# Shaping a nanobody against ribosomal protein uL22

Our target is bacterial uL22, a protein of the large ribosomal subunit. The site is mostly helical, with hydrophobic side chains lying among polar and charged ones.

The target sequence: MIKQAIAYQKFIRSTPRKLRLVADMVRMLPIPQALTQLEVSRTESAKHIRKVFLQAIANAKVIGLQTESLSTKALIIEEGTTLKRFRAVSRGRAHGILKHTGHIKLILEGNDQPKISSETTVKKGK

The starting nanobody: DVQLQASGGGSVQAGGSLRLSCVASQNDIKNYLVGWYRQVPGSQRERVALIIAEFIDYAGSVEGRFTISRDNAKNSIYLQMNNLKPEDSAVYYCRAIYARSYWGQGTQVTVSS

Co-folded model of the target and the binder:
């Protein structure tokens, strides 16, 4: 049976633009390739997206999806809260600084049953 | 392309132990989904153990007795098999998955009672 596993992380301290650039690189890749690209990218946006992939894989294992059957159904970057920060730049004045955040939603799809197999333990990484 | 070479099979009495090795060549398999499958003649291959990133997945029949690991410096995958039972007798294959699937040639494990 085909089922979905979802990971959704909000208020990521990286801009939606930066997150979308990384998401576009990996959205169409098989998961092992996506994890590789995210690891070698070394950007904060890639680190955040990689963590979301790992969370979604963990969620998939909890609901009994076969790890080798997992594929990316959707990887969506949403606009998060914009934080306003102030810095003193002169006596009696402050300079406004906008800090954009984003949300990362990943939907993985997979099969919960191999055709013929022993029962598979679906929890525990490590 | 990746080439996988499995070894370490053999004959052992029930309750014994074996350690299977699988060496990859031509490409680094550091970030591949990797693991071990086994096949008894007349049956389909079945999953024994898989690693993806930091997650490990065992077949229920082997959990607690088998341990999968990898050594990225040696580009190798291992399966430590303890407390072996006659029903563990099979040809064991290593597998690596990236864009496509690659298989080793298999190594025979025979457990006598």
């Amino acid at each position: 049976m085909i089922k979905q596993a979802i990971a959704y992380q909000k208020f990521i301290r990286s801009t939606p633009r930066k997150l979308r650039l990384v998401a576009d690189m990996v959205r169409m890749l098989p998961i092992p390739q996506a994890l590789t690209q995210l690891e070698v990218s070394r950007t904060e946006s890639a680190k955040h997206i990689r963590k979301v992939f790992l969370q979604a894989i963990a969620n998939a294992k909890v609901i009994g999806l076969q790890t080798e059957s997992l594929s990316t159904k959707a990887l969506i970057i949403e606009e998060g809260t914009t934080l306003k920060r102030f810095r003193a730049v002169s006596r009696g004045r402050a300079h406004g600084i906008l800090k954009h955040t984003g949300h990362i939603k990943l939907i993985l799809e997979g099969n919960d049953q191999p055709k013929i197999s022993s029962e598979t333990t679906v929890k525990k990484g490590k | 392309d990746v080439q996988l070479q499995a070894s370490g099979g053999g004959s052992v009495q029930a309750g014994g132990s074996l350690r299977l090795s699988c060496v990859a060549s031509q490409n680094d398999i550091k970030n591949y989904l990797v693991g071990w499958y086994r096949q008894v003649p007349g049956s389909q291959r079945e999953r024994v153990a898989l690693i993806i990133a930091e997650f490990i997945d065992y077949a229920g029949s082997v959990e607690g007795r088998f341990t999968i690991s990898r050594d990225n410096a040696k580009n190798s995958i291992y399966l430590q098999m303890n407390n072996l039972k006659p029903e563990d007798s099979a040809v064991y294959y290593c597998r690596a998955i990236y864009a496509r699937s690659y298989w080793g040639q298999g190594t025979q494990v025979t457990v006598s009672s």

Numbering runs sequentially along each chain, without an antibody scheme. Every structure and binding effect we discuss comes from computation, and none is measured.

At the outset, the nanobody's CDR1 reaches target T36, E39, T67 and E68. CDR2 lies against a hydrophobic patch around target L54 and I57, and CDR3 meets the helix near target Q33. Substitutions are always in the binder, and each design is compared with the parent sequence, the best so far.

## 1. Y32→K, L33→R, I56→F and R95→G

Binder L33 packs against target T67 and E68, and I56 makes a backbone hydrogen bond with target K61. Binder Y32 and R95 only graze target P32 and E68, respectively.

The calculation strongly disfavors this design. It finds no reliable pose, and we cannot single out one substitution as the cause.

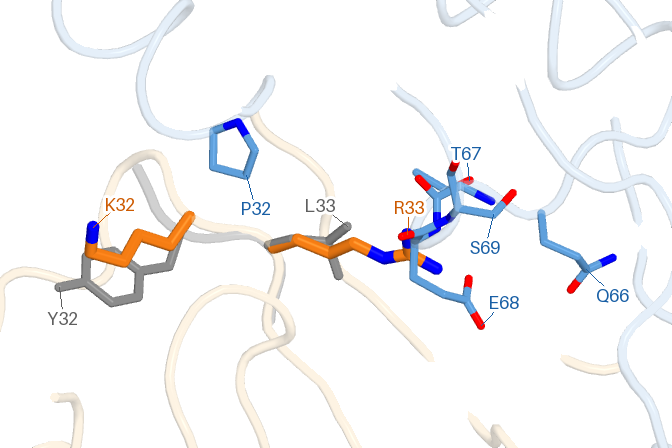
L33→R and Y32→K, overlaid on the parent pose near target P32, T67 and E68, with old side chains gray, new ones orange and the target blue. Throughout, dashed lines are the polar contacts of just the one model drawn; some don't hold up in repeat predictions, and the text doesn't count them.

## 2. L50→N

In CDR2, binder L50 hardly touches target E68.

The asparagine version is a better predicted binder and becomes the parent sequence. The pose shifts, and N50 hydrogen-bonds to target E68. A small polar group probably suits this acidic neighbor better than leucine does.

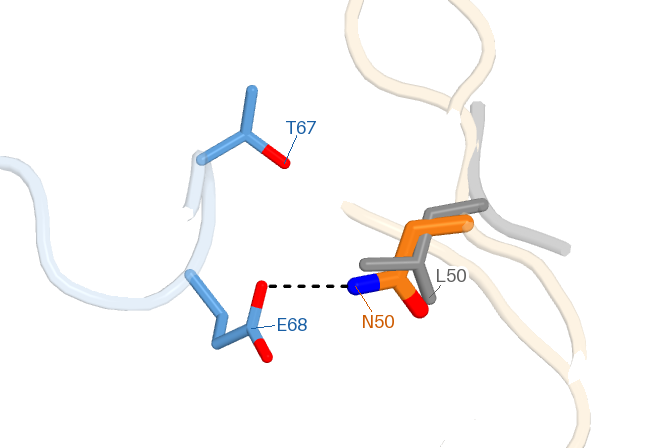
L50→N beside target T67 and E68.

## 3. Y98→A

Binder Y98, in CDR3, rests against target P32, Q33 and T36.

With alanine, we get a much poorer predicted binder. Only a faint contact with target P30 is left at this position, suggesting that the broad ring supplies important packing.

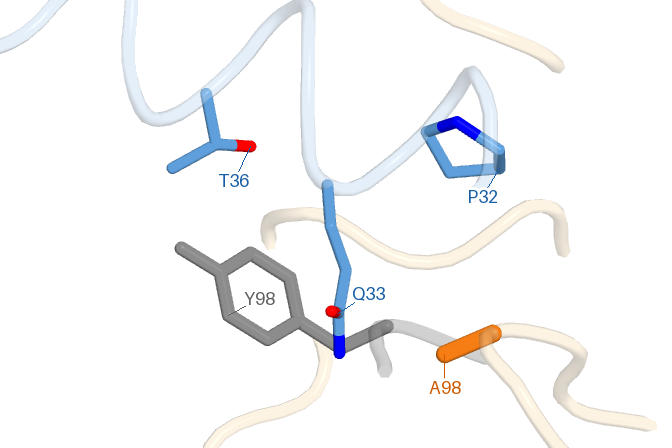
Y98→A with target P32, Q33 and T36.

## 4. I52→S

Binder I52 nestles against target L35, I57 and T67.

Serine is heavily disfavored by the calculation, and no dependable pose emerges. Presumably it is too small and polar to cover this largely hydrophobic patch.

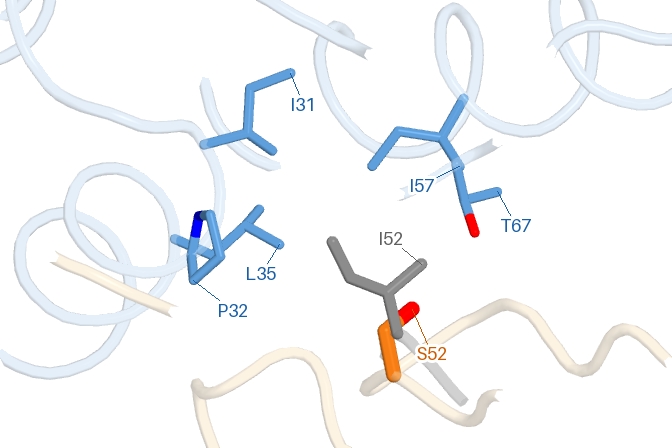
I52→S on the parent pose, near target L35, I57 and T67.

## 5. N31→Q

Binder N31, in CDR1, packs against target T36 and hydrogen-bonds to target E39.

Predicted binding is about the same, so we keep asparagine. Glutamine makes both contacts too, so there seems to be room for a longer amide.

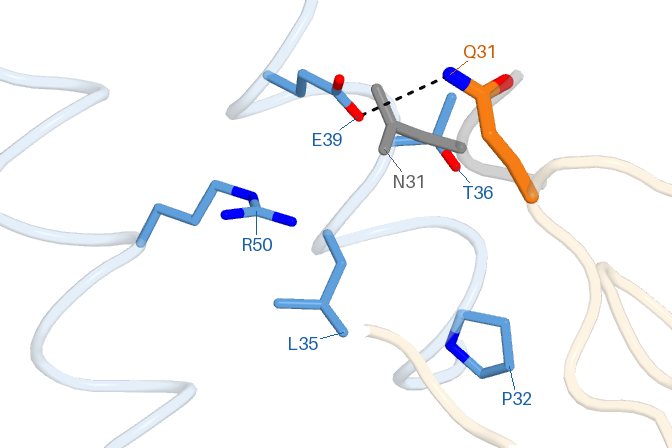
N31→Q near target T36, E39 and R50.

## 6. N50→L, D57→S, Y98→H and A99→V

Binder N50 hydrogen-bonds to target E68, while D57 packs and forms a salt bridge with target K61 and hydrogen-bonds to target T67. Binder Y98 covers target P32, Q33 and T36, and A99 brushes target P30 and Q33.

This is a far poorer predicted binder, with no trustworthy pose. Several polar contacts and the tyrosine are disturbed together, so their shares remain unknown.

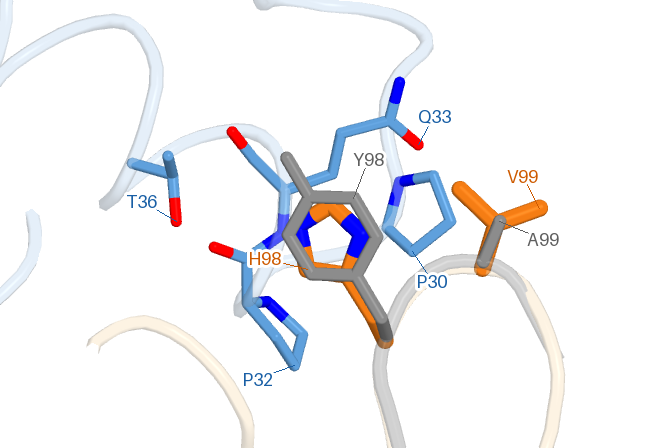
Y98→H and A99→V on the parent pose, by target P30, P32, Q33 and T36.

## 7. K30→E

Here we reverse the charge of binder K30, which forms a salt bridge with target E39.

The calculation is essentially indifferent, and lysine stays. The glutamate sits near the like charge of target E39, but binder N31 gains a hydrogen bond to target R50. That gain may compensate, or the salt bridge may simply be worth little.

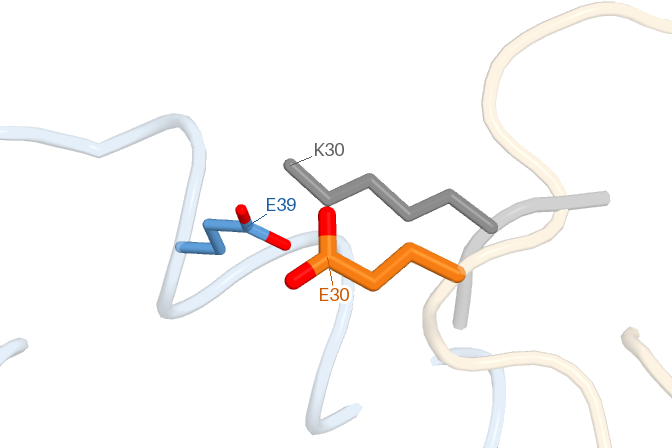
K30→E near target E39, with the parent overlaid on the new pose.

## 8. A53→P

Binder A53, in CDR2, makes only light contact with target L35 and L54.

Proline gives a much poorer predicted binder, without a convincing pose. Its ring restricts the backbone and removes an amide hydrogen, which may distort the loop.

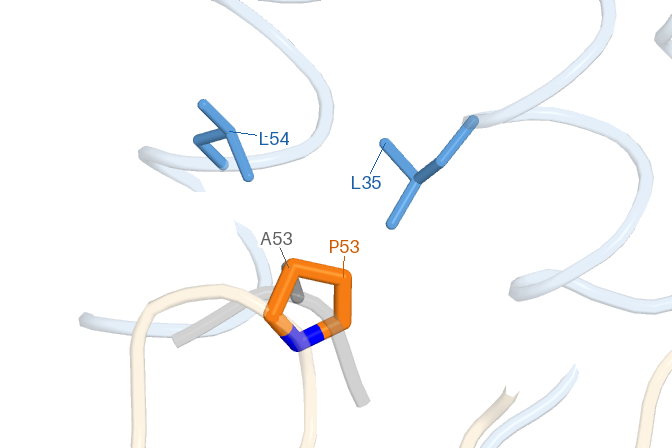
A53→P beside target L35 and L54.

## 9. L33→A

Next we shorten binder L33, which lies against target T67 and E68.

The calculation strongly disfavors alanine and cannot settle on a pose. Leucine's bulk is probably needed here, since even polar target residues offer carbon atoms to pack against.

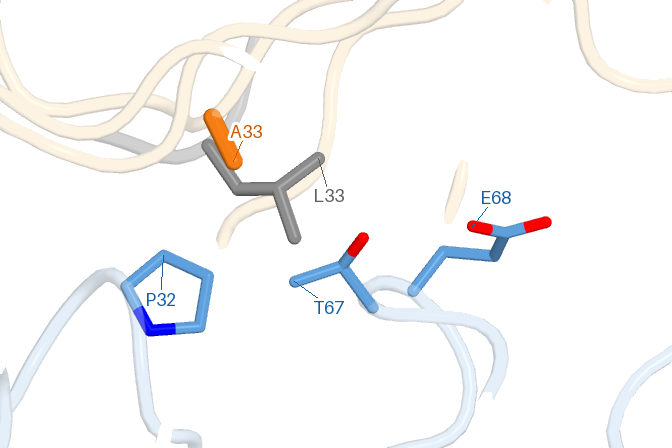
L33→A with target P32, T67 and E68.

## 10. A53→V

We return to binder A53 and its glancing contact with target L35 and L54.

Valine is favored by the calculation and joins N50 in the parent sequence. It packs against target L54, and binder N31 gains a hydrogen bond to target R50. Valine likely fills spare hydrophobic space without constraining the backbone as proline does.

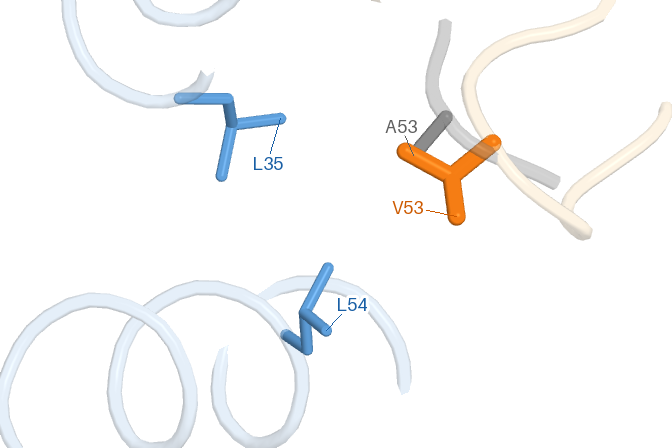
A53→V beside target L35 and L54.

## 11. Y98→R

Another long side chain replaces binder Y98 on its bed of target P32, Q33 and T36.

The result is a far poorer predicted binder. Arginine still packs against target P32 and Q33 but misses T36. Together with the alanine result, this suggests that the surface wants a ring's shape as well as its reach.

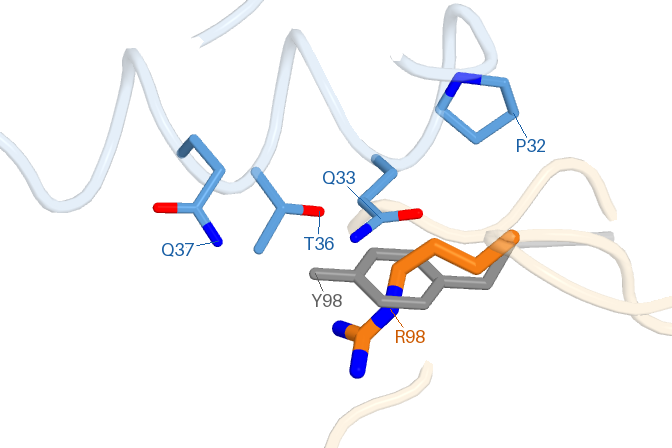
Y98→R with target P32, Q33, T36 and Q37.

## 12. N50→R

In the current parent, binder N50 hydrogen-bonds to target T67.

Arginine is sharply disfavored, and the calculation yields no reliable pose. A positive charge might look attractive near target E68, but this side chain is probably too large for the space.

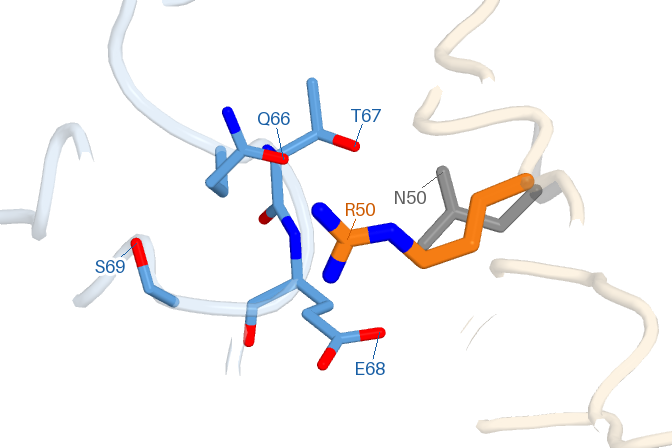
N50→R on the parent pose, near target T67 and E68.

## 13. D28→T, N50→L, V53→A and A99→S

Binder N50 bonds to target T67, and V53 packs against target L54. Binder D28 has no consistent partner, while A99 skims target P30 and Q33.

Together these make a poorer predicted binder. L50 packs against target E68, A53 scarcely reaches target L54, and positions 28 and 99 engage no more than before. Binder I52 gains packing with target I57, but binder N31 loses its bond to target R50 and binder F55 its packing with target K61. Undoing two earlier gains plausibly explains the decline, though neither reversal is isolated.

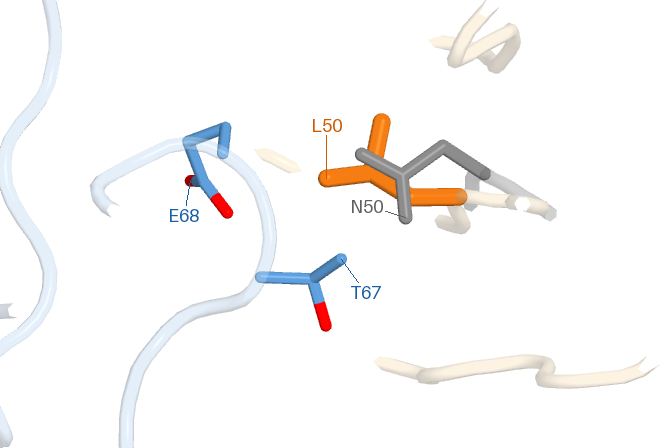
N50→L beside target T67 and E68.

## 14. N31→S

Binder N31 now hydrogen-bonds to both target E39 and R50, besides packing against target T36.

The calculation disfavors serine. It keeps the contacts with target T36 and E39 but loses R50. An amide, as in asparagine or glutamine, may serve better because it reaches farther and offers separate donor and acceptor groups.

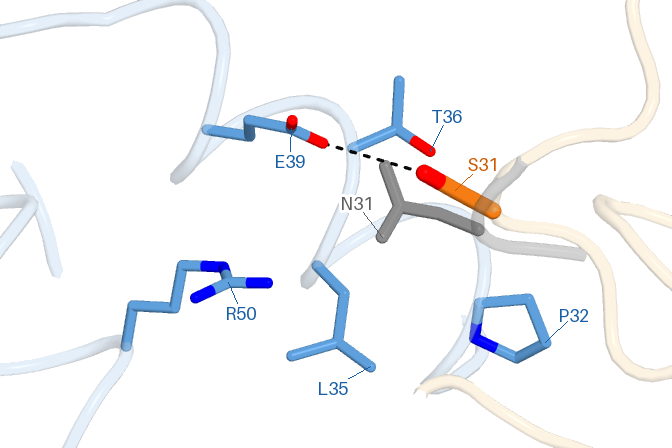
N31→S near target T36, E39 and R50.

## 15. D28→T, N50→L, E54→G and A99→S

Neither D28 nor E54 of the binder touches the target consistently. Binder N50 bonds to target T67, and A99 grazes target P30 and Q33.

We get a much poorer predicted binder, with no credible pose. Design 13 shares three of these substitutions and suffers less, so glycine may be loosening CDR2. However, the two designs also differ at position 53.

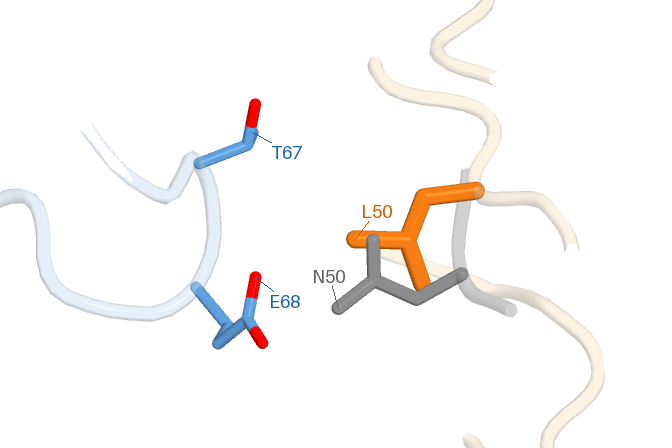
N50→L with target T67 and E68.

## 16. N50→S

This time serine replaces binder N50, the hydrogen-bond partner of target T67.

The calculation has no real preference, and asparagine remains. Serine makes only slight contact with target T67, and binder Q44 loses its packing with target S117. Being small and polar therefore seems to matter more at position 50 than any particular hydrogen bond.

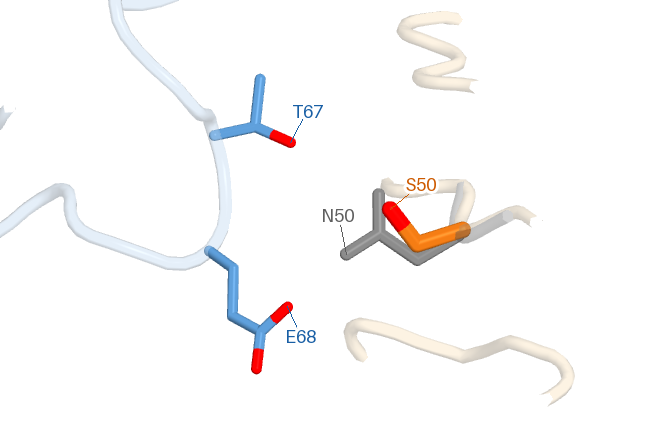
N50→S beside target T67 and E68.

## 17. F55→M

Binder F55, in CDR2, packs against target I57, A58 and K61.

Methionine makes a better predicted binder and is carried forward. The pose shifts, and M55 lies among target I57, A60, K61, L65, Q66, T67 and L70. Binder E54 gains a backbone hydrogen bond with target K61. Meanwhile, binder Q44 loses its packing with target S117, binder N50 its bond to target T67, and binder I52 its packing with target L35. A flexible chain apparently enters a pocket that the rigid ring cannot.

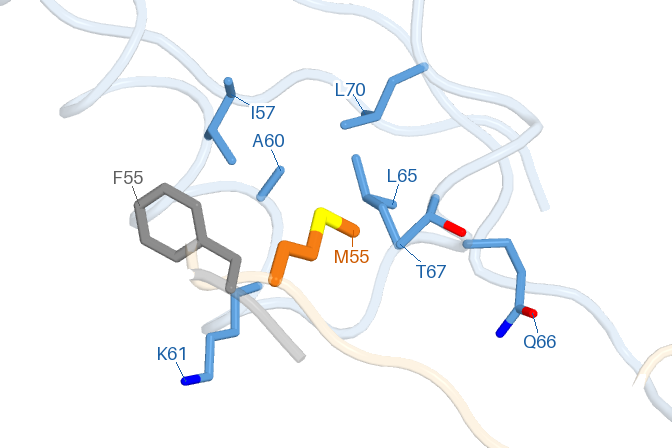
M55→ position shown as F55→M among target I57, A60, K61, L65, T67 and L70.

## 18. I52→L, E54→D, M55→L and A99→D

Binder I52 packs against target P32 and T67, E54 has its backbone bond with target K61, and M55 occupies the pocket just described. Binder A99 hardly reaches target Q33.

The calculation favors this combination, which becomes the parent sequence. L55 packs against target A60, K61 and T67. The other new contacts are light: L52 with target I31, P32, I57, T67 and L70, D54 with target I57, A58 and K61, and D99 with target Q33. Binder N50 now packs and hydrogen-bonds with target T67, and binder V53 gains target I57. CDR2 may fit better as a whole, but no single substitution can take the credit.

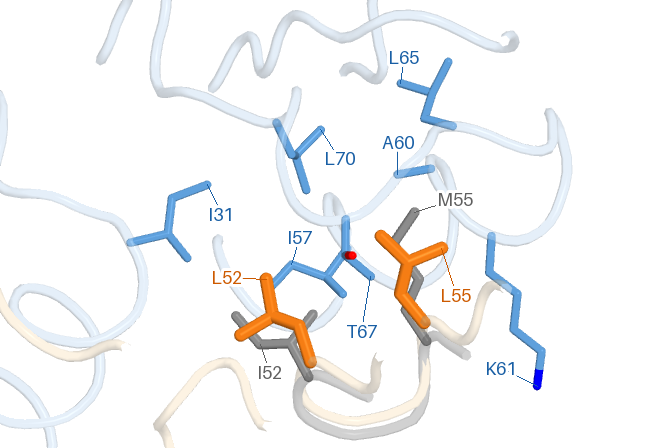
M55→L and I52→L near target I31, I57, A60, K61, T67 and L70.

## 19. K30→Y, Y32→F, L55→I and D99→M

Binder K30 pairs with target E39, and L55 packs against target A60, K61 and T67. Binder Y32 brushes target P32 and T36, and D99 brushes target Q33.

This design is a far poorer predicted binder. Y30 packs against target E39, F32 grazes target P32, and M99 packs against target Q33. I55 meets target I57, A58 and K61, as phenylalanine did. Binder N31, R47 and L52 gain contacts with target T36, Q66 and L35, respectively, but binder N50 loses target T67 and binder V53 loses target I57. Isoleucine's branching near the backbone may unseat CDR2, although any of the substitutions could contribute.

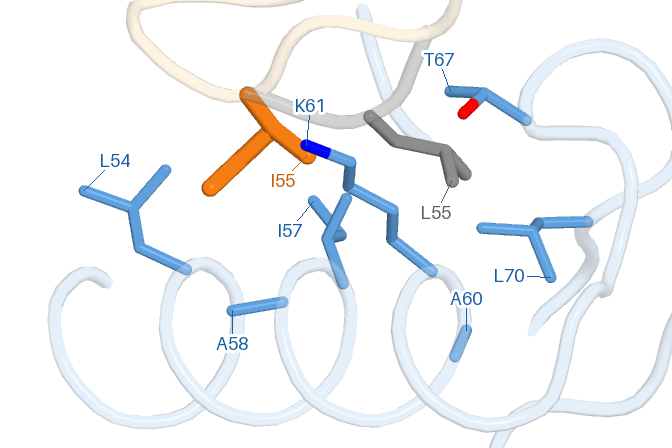
L55→I near target I57, A58, A60, K61 and T67.

## What this target wants

Design 18 is the best overall, a far better predicted binder than the start, with a confidently modelled interface. It carries L50→N, I52→L, A53→V, E54→D, F55→L and A99→D.

Its sequence: DVQLQASGGGSVQAGGSLRLSCVASQNDIKNYLVGWYRQVPGSQRERVANILVDLIDYAGSVEGRFTISRDNAKNSIYLQMNNLKPEDSAVYYCRAIYDRSYWGQGTQVTVSS

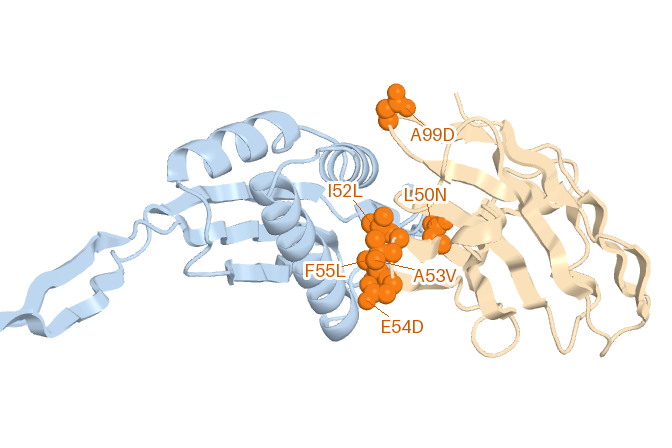
The final complex, with the target pale blue, the binder pale orange and side chains that differ from the start as orange spheres.

The predictions favor aliphatic side chains in CDR2: isoleucine or leucine at binder position 52, valine at 53 against target L54 and I57, and methionine or leucine at 55 by target A60, K61 and T67. The leucines are supported only in combination. The predictions also favor keeping binder L33 against target T67 and E68, and binder Y98 over target P32, Q33 and T36.

Around this packing, they prefer a small polar residue at binder position 50, near target T67, and an amide at 31, near target E39 and R50. Binder D57 bonds to target T67, and binder Y37 and R95 to target E68, though none is tested alone. The charge at binder position 30 appears to matter little.

The substitutions to avoid, according to the predictions, are those that shrink binder positions 31, 33, 52 or 98, put arginine at 50 or 98, or put proline at 53.